# Reviewing a nanobody against an Alistipes DUF5043 protein

The site in question poses a problem of mixed chemistry. Its strands carry both nonpolar and polar side chains, while the adjoining loops are rich in alanine and serine and dotted with charges. A binder has to cover nonpolar surface without leaving charged or hydrogen-bonding groups buried and unpaired.

The target is a DUF5043 domain-containing protein from an uncultured Alistipes species, possibly just one domain of it, and the binder is a nanobody (VHH). Nothing here is measured: the structures are predictions, and each outcome comes from comparing modelled interfaces.

Target sequence: NRNVEPQPHTDMKRLVILCGLLLAVAGYGQTPDPVTNYYAKDGTVSATDGTVYCIDGADSPTITICNAENRYTAADASSSLYYKDGRRLETLEEYGRVDGAVADQEAFTRIFRDMFTDEQIVALRNLRLPLAVGCAVNPEDGVQLEVSFVIGNYPELTSLSPDFYRTLEKRLKEEVRWNVNDFAKQLKYMFGLTVLNFRKLPLTSELHQIKPGLGRNDRNLNQGEDVGSFH

Starting nanobody: QVQLQESGGGLVQAGGSLRLSCAASGRTISKYAVGWYRQAPGKERELVATIRRFGITRYADSVRGRFTIARDNAKNTVYLQMNSLNPEDTAVYYCNAVRFDIATFISEEYWGQGTQVTVSS

Co-folded model of the target and the binder:
Amino acid sequence: NRNVEPQPHTDMKRLVILCGLLLAVAGYGQTPDPVTNYYAKDGTVSATDGTVYCIDGADSPTITICNAENRYTAADASSSLYYKDGRRLETLEEYGRVDGAVADQEAFTRIFRDMFTDEQIVALRNLRLPLAVGCAVNPEDGVQLEVSFVIGNYPELTSLSPDFYRTLEKRLKEEVRWNVNDFAKQLKYMFGLTVLNFRKLPLTSELHQIKPGLGRNDRNLNQGEDVGSFH
Amino acid sequence: QVQLQESGGGLVQAGGSLRLSCAASGRTISKYAVGWYRQAPGKERELVATIRRFGITRYADSVRGRFTIARDNAKNTVYLQMNSLNPEDTAVYYCNAVRFDIATFISEEYWGQGTQVTVSS
Repeated sequence: NRNVEPQPHTDMKRLVILCGLLLAVAGYGQTPDPVTNYYAKDGTVSATDGTVYCIDGADSPTITICNAENRYTAADASSSLYYKDGRRLETLEEYGRVDGAVADQEAFTRIFRDMFTDEQIVALRNLRLPLAVGCAVNPEDGVQLEVSFVIGNYPELTSLSPDFYRTLEKRLKEEVRWNVNDFAKQLKYMFGLTVLNFRKLPLTSELHQIKPGLGRNDRNLNQGEDVGSFH
Repeated sequence: QVQLQESGGGLVQAGGSLRLSCAASGRTISKYAVGWYRQAPGKERELVATIRRFGITRYADSVRGRFTIARDNAKNTVYLQMNSLNPEDTAVYYCNAVRFDIATFISEEYWGQGTQVTVSS
């Protein structure tokens, strides 16, 4: 298997080309209908239940949407990991020993299939790196303590309200568990990153044709990068 | 690279006030969380206050109501206003700036060299 590294700045040419193609199509004498961008500038936005999200990277190819209460996965938080006794992990070797994966991939993919319509999923399949989920995981029980979103700066994702991401956050924290290795269980918490490959996410209309085990999209970033959707 | 320089420490009588400054150079710290930590002799370093982007602040219980953290992005500086000081606030105070990119797991963490605060009874 080949691993594909995340490259936050490497797709400026492709972003420009995609924006140029969109403008070229729209530019033949028409302006496309206005589309709300809830994340048009850095700052905060609120869901209707009062949850506040910090928005970072609004004029960049990717935007981070992060619950303001998140301590470990916020863009401006400390990224250090600690043993349960309080010592900090110091070396790349120590960080490389941390390993884990989502325990039930079908439960994970079901969340996303429920949250997006088939039409939305098809549209997202044509985009580069549209959505990733970063999390902090409690190694004792595999619970996601915090969830943050990294979205591509595309209308298909920026038009989704804070309530959409709030619902997604709640489901991910409630329904997803991680299996972690013995080393990770020595830590207070660990990080996970899942990059969504919408080409492998089955549509609701396709469910009658799907065999078990299809469509896994997992990535363990605590050992560096392994992005299944890009290999 | 970010370099942090603390200033404003010194000797003060109980009940007095001091204002610490954490001046950053090399890069703007407007996108960083900035914190003040303190370490008294024989004790572990402890969080005093942090200020995140967009004005989100957090304080240790021992200083809540007495200390205020503030950010001046135009001066690339973070301040800690310390009021109603008592001898238990005596420590070396360190400034810290952090940023974490969850998409790449790249982190940046910078520390200043510290400034002594001594509160006499």

Numbering runs sequentially along each chain and follows no antibody scheme. Every replacement is in the nanobody, and each variant is built on and compared with the best design so far. The starting design has no reliably predicted binding mode.

## Side chains in CDR1 and CDR3

The CDR1 replacement p.Lys31Tyr is expected to give a weaker binder. It exchanges a positive charge for an aromatic ring, but neither version docks convincingly, so no contact explains the difference.

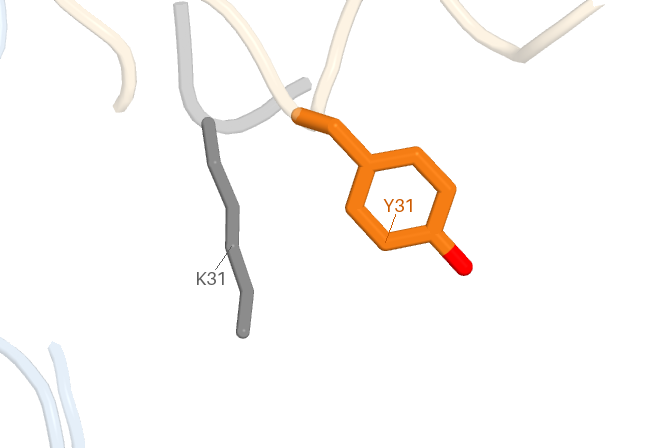
The p.Lys31Tyr site, with no target residue near enough to draw; in close-ups the old side chain is gray, the new one orange and target residues blue. Each close-up shows one of several predicted models, with close polar atoms joined by dashes; some don't hold up in repeat predictions, and the text doesn't count them.

With p.Ile102Glu in CDR3, computed binding goes down. An acid is costlier to bury than isoleucine, but with the nanobody's placement still uncertain, that explanation is only a guess.

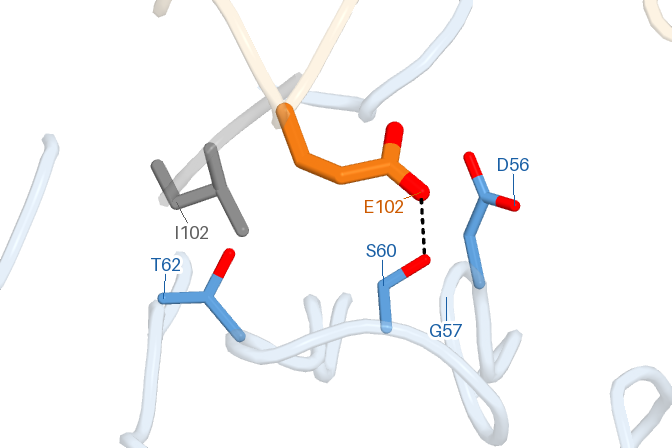
The p.Ile102Glu site near target Asp56, Ser60 and Thr62, with the old binder laid onto the new pose.

Pairing p.Tyr32Arg in CDR1 with p.Arg99Phe in CDR3 is disfavored by the calculation. In effect, a positive charge and an aromatic ring trade loops. There is still no trustworthy complex to interpret, and the starting sequence remains the best design so far.

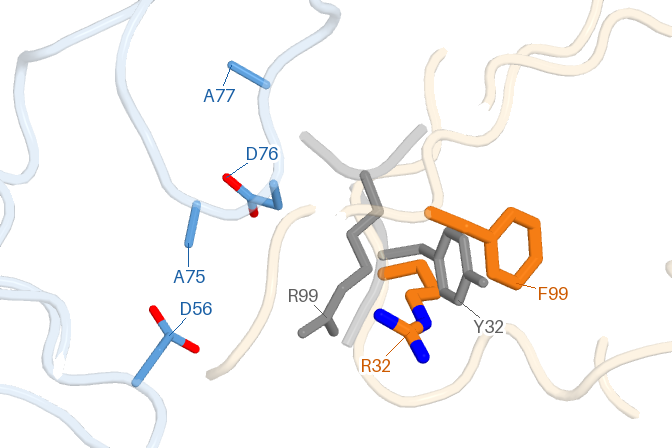
The replacements p.Tyr32Arg and p.Arg99Phe, with target Asp56, Ala75, Asp76 and Ala77.

The CDR3 replacement p.Ala103Leu is predicted to stabilize the complex greatly. Where the alanine version had no settled position, the nanobody now docks with Leu103 against Val150 on a target strand. The longer side chain plausibly reaches nonpolar surface that a methyl group cannot. Leu103 is carried forward.

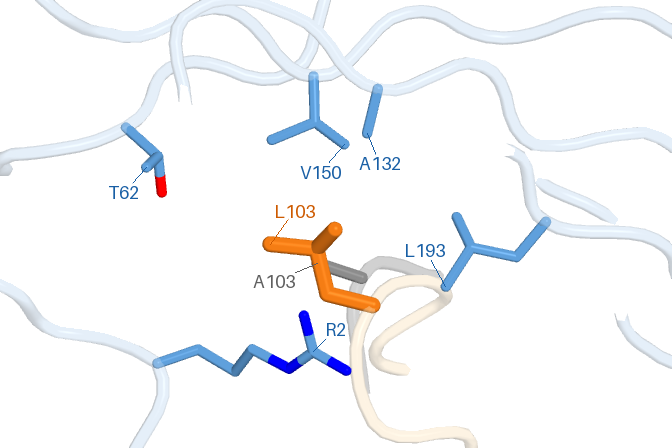
The p.Ala103Leu site, with target Thr62, Ala132, Val150 and Leu193.

When p.Arg99Phe is combined with p.Leu103Asp, both in CDR3, computed binding falls sharply. Arg99 had formed a salt bridge with target Asp56 and rested on Ala75, while Leu103 covered Val150. The variant no longer docks reliably. Removing an ion pair and bringing a carboxylate to a nonpolar patch could each be responsible.

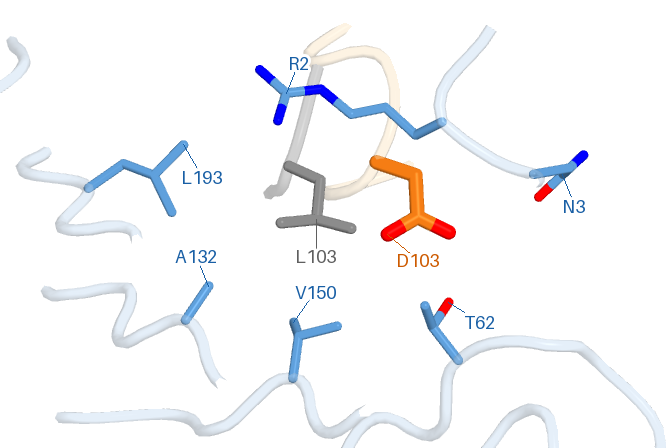
The p.Leu103Asp site near target Ala132, Val150 and Leu193, with the variant laid onto the earlier design's pose.

A variant carrying the CDR3 replacements p.Phe100Tyr and p.Ile102Asn is expected to be a much weaker binder. Phe100 had lain against target Ser79 and Phe191, with a main-chain hydrogen bond to the backbone of Ala75, and Ile102 had touched Gly134. The nanobody now sits differently: Tyr100 has no lasting contact, and Asn102 meets Val150 and hydrogen-bonds to Thr62 and Thr64. The added polar groups may suit the original arrangement poorly, and the new hydrogen bonds evidently do not compensate.

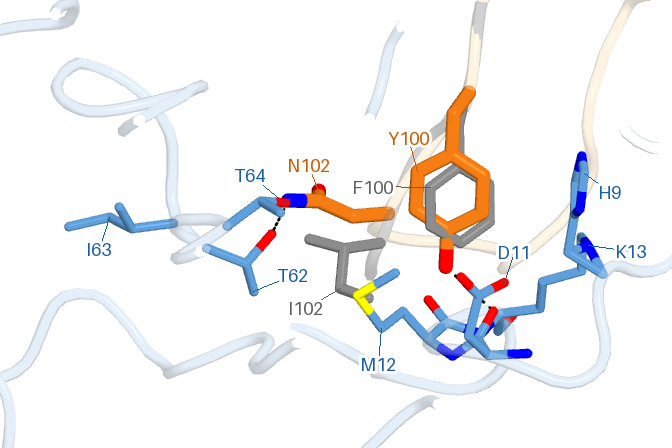
The replacements p.Phe100Tyr and p.Ile102Asn, with target Met12, Lys13, Thr62 and Thr64, and the old binder laid onto the new pose.

## CDR2 position 58 and the CDR3 aromatics

Together, p.Lys31Arg in CDR1 and p.Arg58Pro in CDR2 are predicted to be very damaging. Lys31 had only grazed target Asp76, and Arg58 had sat near the like charge of target Arg71. No dependable binding mode survives. Proline could distort the nanobody's backbone, but its effect cannot be separated from that of Arg31.

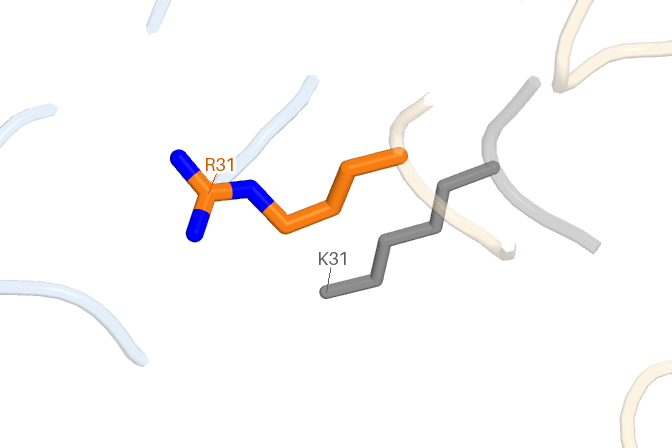
The p.Lys31Arg site, with no target residue close enough to be drawn.

On its own, p.Arg58Asn is strongly disfavored. A neutral amide should relieve any repulsion from target Arg71, yet the model can no longer place the nanobody with confidence. The contacts do not explain this result.

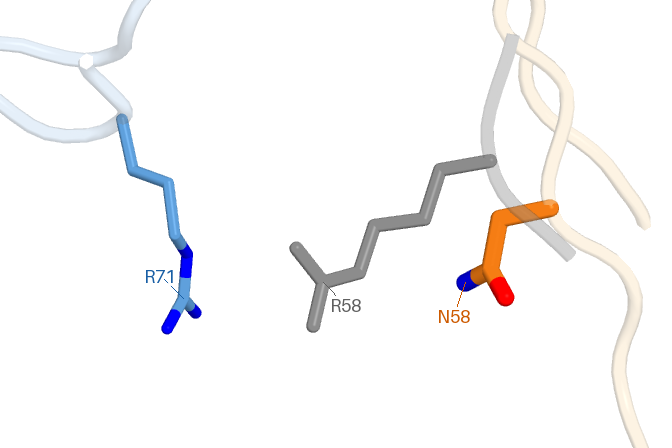
The p.Arg58Asn site beside target Arg71.

Combining p.Arg58Asn with p.Phe100Arg in CDR3 is predicted to destabilize the complex severely. Arginine puts a charge where the ring had met target Ser79 and Phe191, and the docking is again unresolved. Since Asn58 alone has a similar result, this says little about Arg100 except that it offers no rescue.

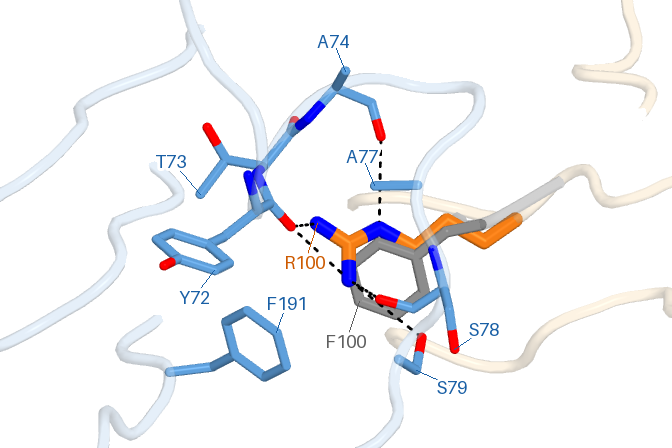
The p.Phe100Arg site, with target Tyr72, Ala74, Ala77, Ser79 and Phe191.

The CDR3 replacement p.Phe105Leu is predicted to be tolerated, with computed binding essentially unchanged. Phe105 had nestled against target Phe191, Leu193, Phe230 and His231, whereas leucine only brushes Ser79, Phe191 and His231. A new hydrogen bond from nanobody Ser107 to target Ser79 may offset the lost packing. The best design so far keeps Phe105.

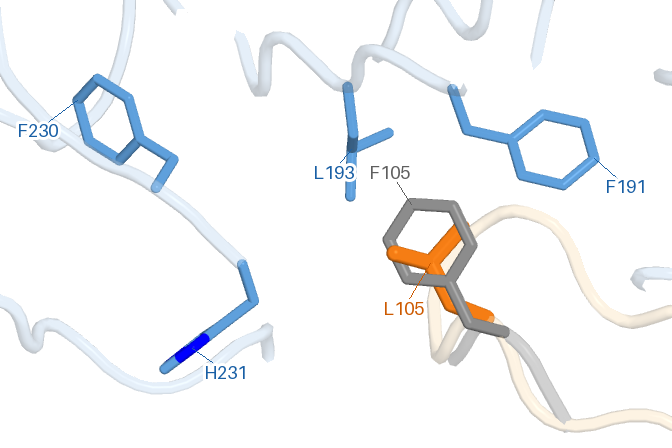
The p.Phe105Leu site, with target Phe191, Leu193, Phe230 and His231.

With p.Arg58Asn and p.Phe100Met together, computed binding goes up. Asn58 has no persistent partner on the target. Met100 preserves the backbone hydrogen bond to Ala75 and lies against Ala77 and Ser79, without the ring's contact with Phe191. Nanobody Ile102 gains contact with target Ala74 and Val150, and Phe105 with Thr73. Meanwhile nanobody Arg53, Ile56 and Phe105 lose their packing against target Asp42, Ala68 and Leu193, respectively.

Because Asn58 alone is disfavored, Met100 appears to make the difference, perhaps because a flexible, uncharged chain follows this target loop better than a rigid ring. Methionine is not tested without Asn58, however, and both are carried forward.

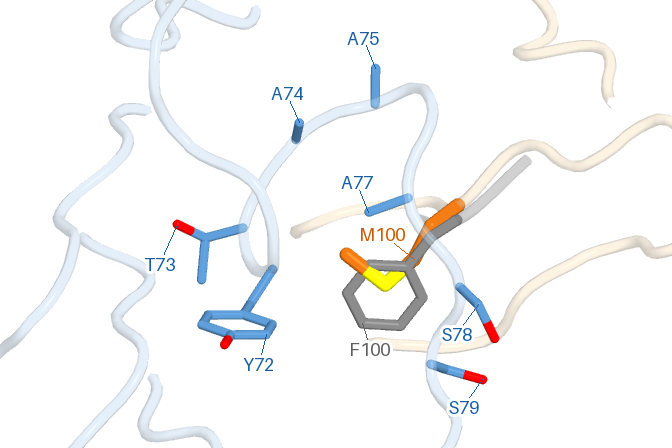
The p.Phe100Met site, with target Ala74, Ala75, Ala77 and Ser79.

## Along the target loop from Thr73 to Ser79

The variant with p.Ser107Ala in CDR3 is expected to be a weaker binder. Ser107 had fitted against target Ser78 and Ser79, hydrogen-bonding to both the backbone and the side chain of Ser79. Alanine keeps only glancing contact with these serines. The hydroxyl it lacks probably helps hold this stretch of CDR3 against the loop.

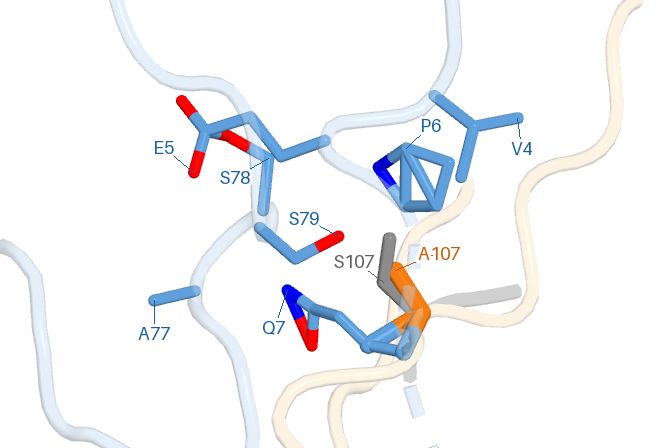
The p.Ser107Ala site, with target Ala77, Ser78 and Ser79.

The calculation disfavors the combination of p.Arg53Gly in CDR2 and p.Leu103Ile in CDR3. Gly53 retains the backbone hydrogen bond to target Asp76 but gives up arginine's packing against Asp56 and Asp76 and its salt bridge to Asp56. Ile103 still meets Val150. Nanobody Lys31 now pairs with Asp56, and Phe105 loses Thr73 while gaining a backbone hydrogen bond to Ser79. The missing arginine is the likelier cause, although neither replacement is tested alone.

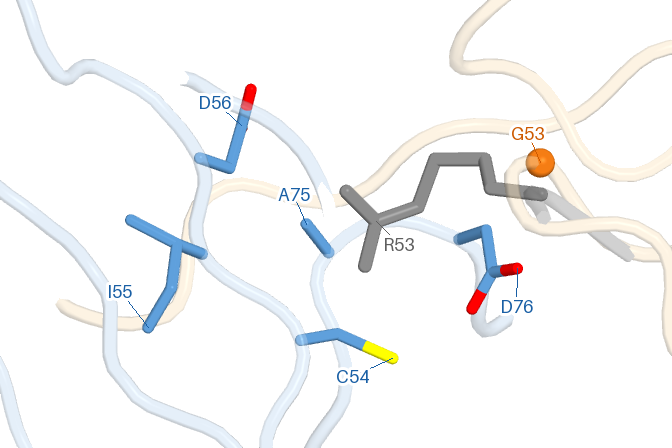
The p.Arg53Gly site, with target Cys54, Asp56, Ala75 and Asp76.

For the CDR3 pair p.Met100Asp and p.Ile102Val, computed binding drops steeply. Met100 had followed target Ala75, Ala77 and Ser79, and Ile102 had spanned Thr73, Ala74 and Val150. The variant has no credible docked position. A carboxylate among alanines and near target Asp76 is probably costly, and the shorter valine may add to the loss.

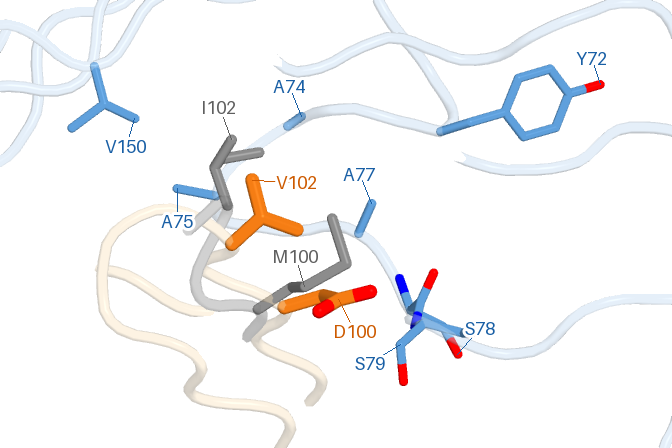
The replacements p.Met100Asp and p.Ile102Val, with target Ala74, Ala75, Ala77, Ser79 and Val150, and the variant laid onto the earlier design's pose.

Making p.Ser30Asp in CDR1 along with p.Val98Ala in CDR3 is predicted to be advantageous. Neither serine nor aspartate at position 30 engages the target consistently. Val98 had touched target Ala77 and Ser78, and alanine touches only Ser78. Nanobody Arg53, Ile56 and Arg99 regain packing against target Asp42, Ala68 and Ala75, respectively, while Ile102 leaves Thr73. A smaller residue at 98 may let the loops settle closer, but the credit cannot be divided. Both replacements are kept.

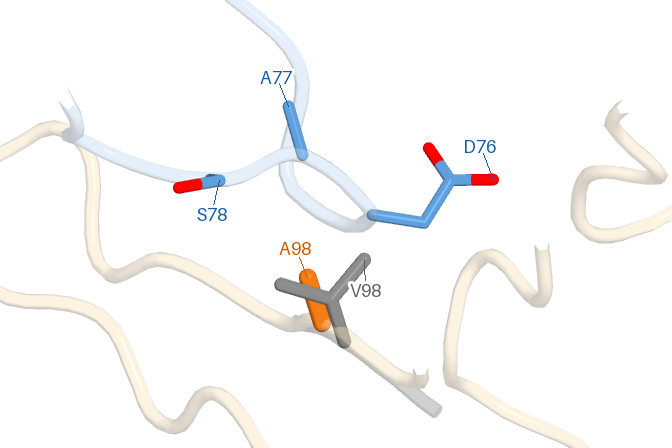
The p.Val98Ala site, with target Asp76, Ala77 and Ser78.

## The assembled interface

The best design overall carries p.Ser30Asp, p.Arg58Asn, p.Val98Ala, p.Phe100Met and p.Ala103Leu. It is expected to be a much stronger binder than the starting nanobody, and its interface is modelled with confidence.

Final nanobody: QVQLQESGGGLVQAGGSLRLSCAASGRTIDKYAVGWYRQAPGKERELVATIRRFGITNYADSVRGRFTIARDNAKNTVYLQMNSLNPEDTAVYYCNAARMDILTFISEEYWGQGTQVTVSS

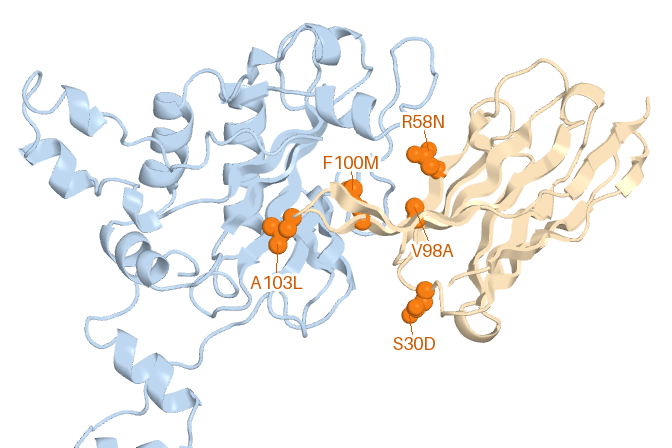
The whole final complex, with the target pale blue, the binder pale orange and side chains that differ from the start as orange spheres.

## What the predictions favor at this site

On the target's strands, the predictions favor nonpolar CDR3 side chains. Leu103 against Val150 is the clearest single gain. Ile102 shares that contact, and Phe105 covers target Gly134, Phe191 and Leu193, although leucine is tolerated there.

Along the target's alanine- and serine-rich loop, they favor a close fit with hydrogen bonds. Met100, adopted together with Asn58, pairs with the backbone of Ala75 and Ala77, and Ser107 offers a hydroxyl to Ser79. A small residue at 98 suits the loop, at least alongside Asp30.

The target's acids are met by nanobody arginines: Arg52 pairs with Asp76, Arg53 with Asp42 and Asp56, and Arg99 with Asp56. Nanobody Phe54 covers target Asp42 to Thr44 and Cys54, and Glu109 pairs with target Arg88. Positions 52, 54 and 109 are never varied, so their value rests on the model's contacts alone.

The predictions argue against charged residues at 100, 102 or 103, and against removing Arg53 or Arg99, though most of that evidence comes from paired replacements. They also disfavor losing the Ser107 hydroxyl. Finally, a like-charge contact is not automatically worth removing: Asn58 is favored only in the company of Met100.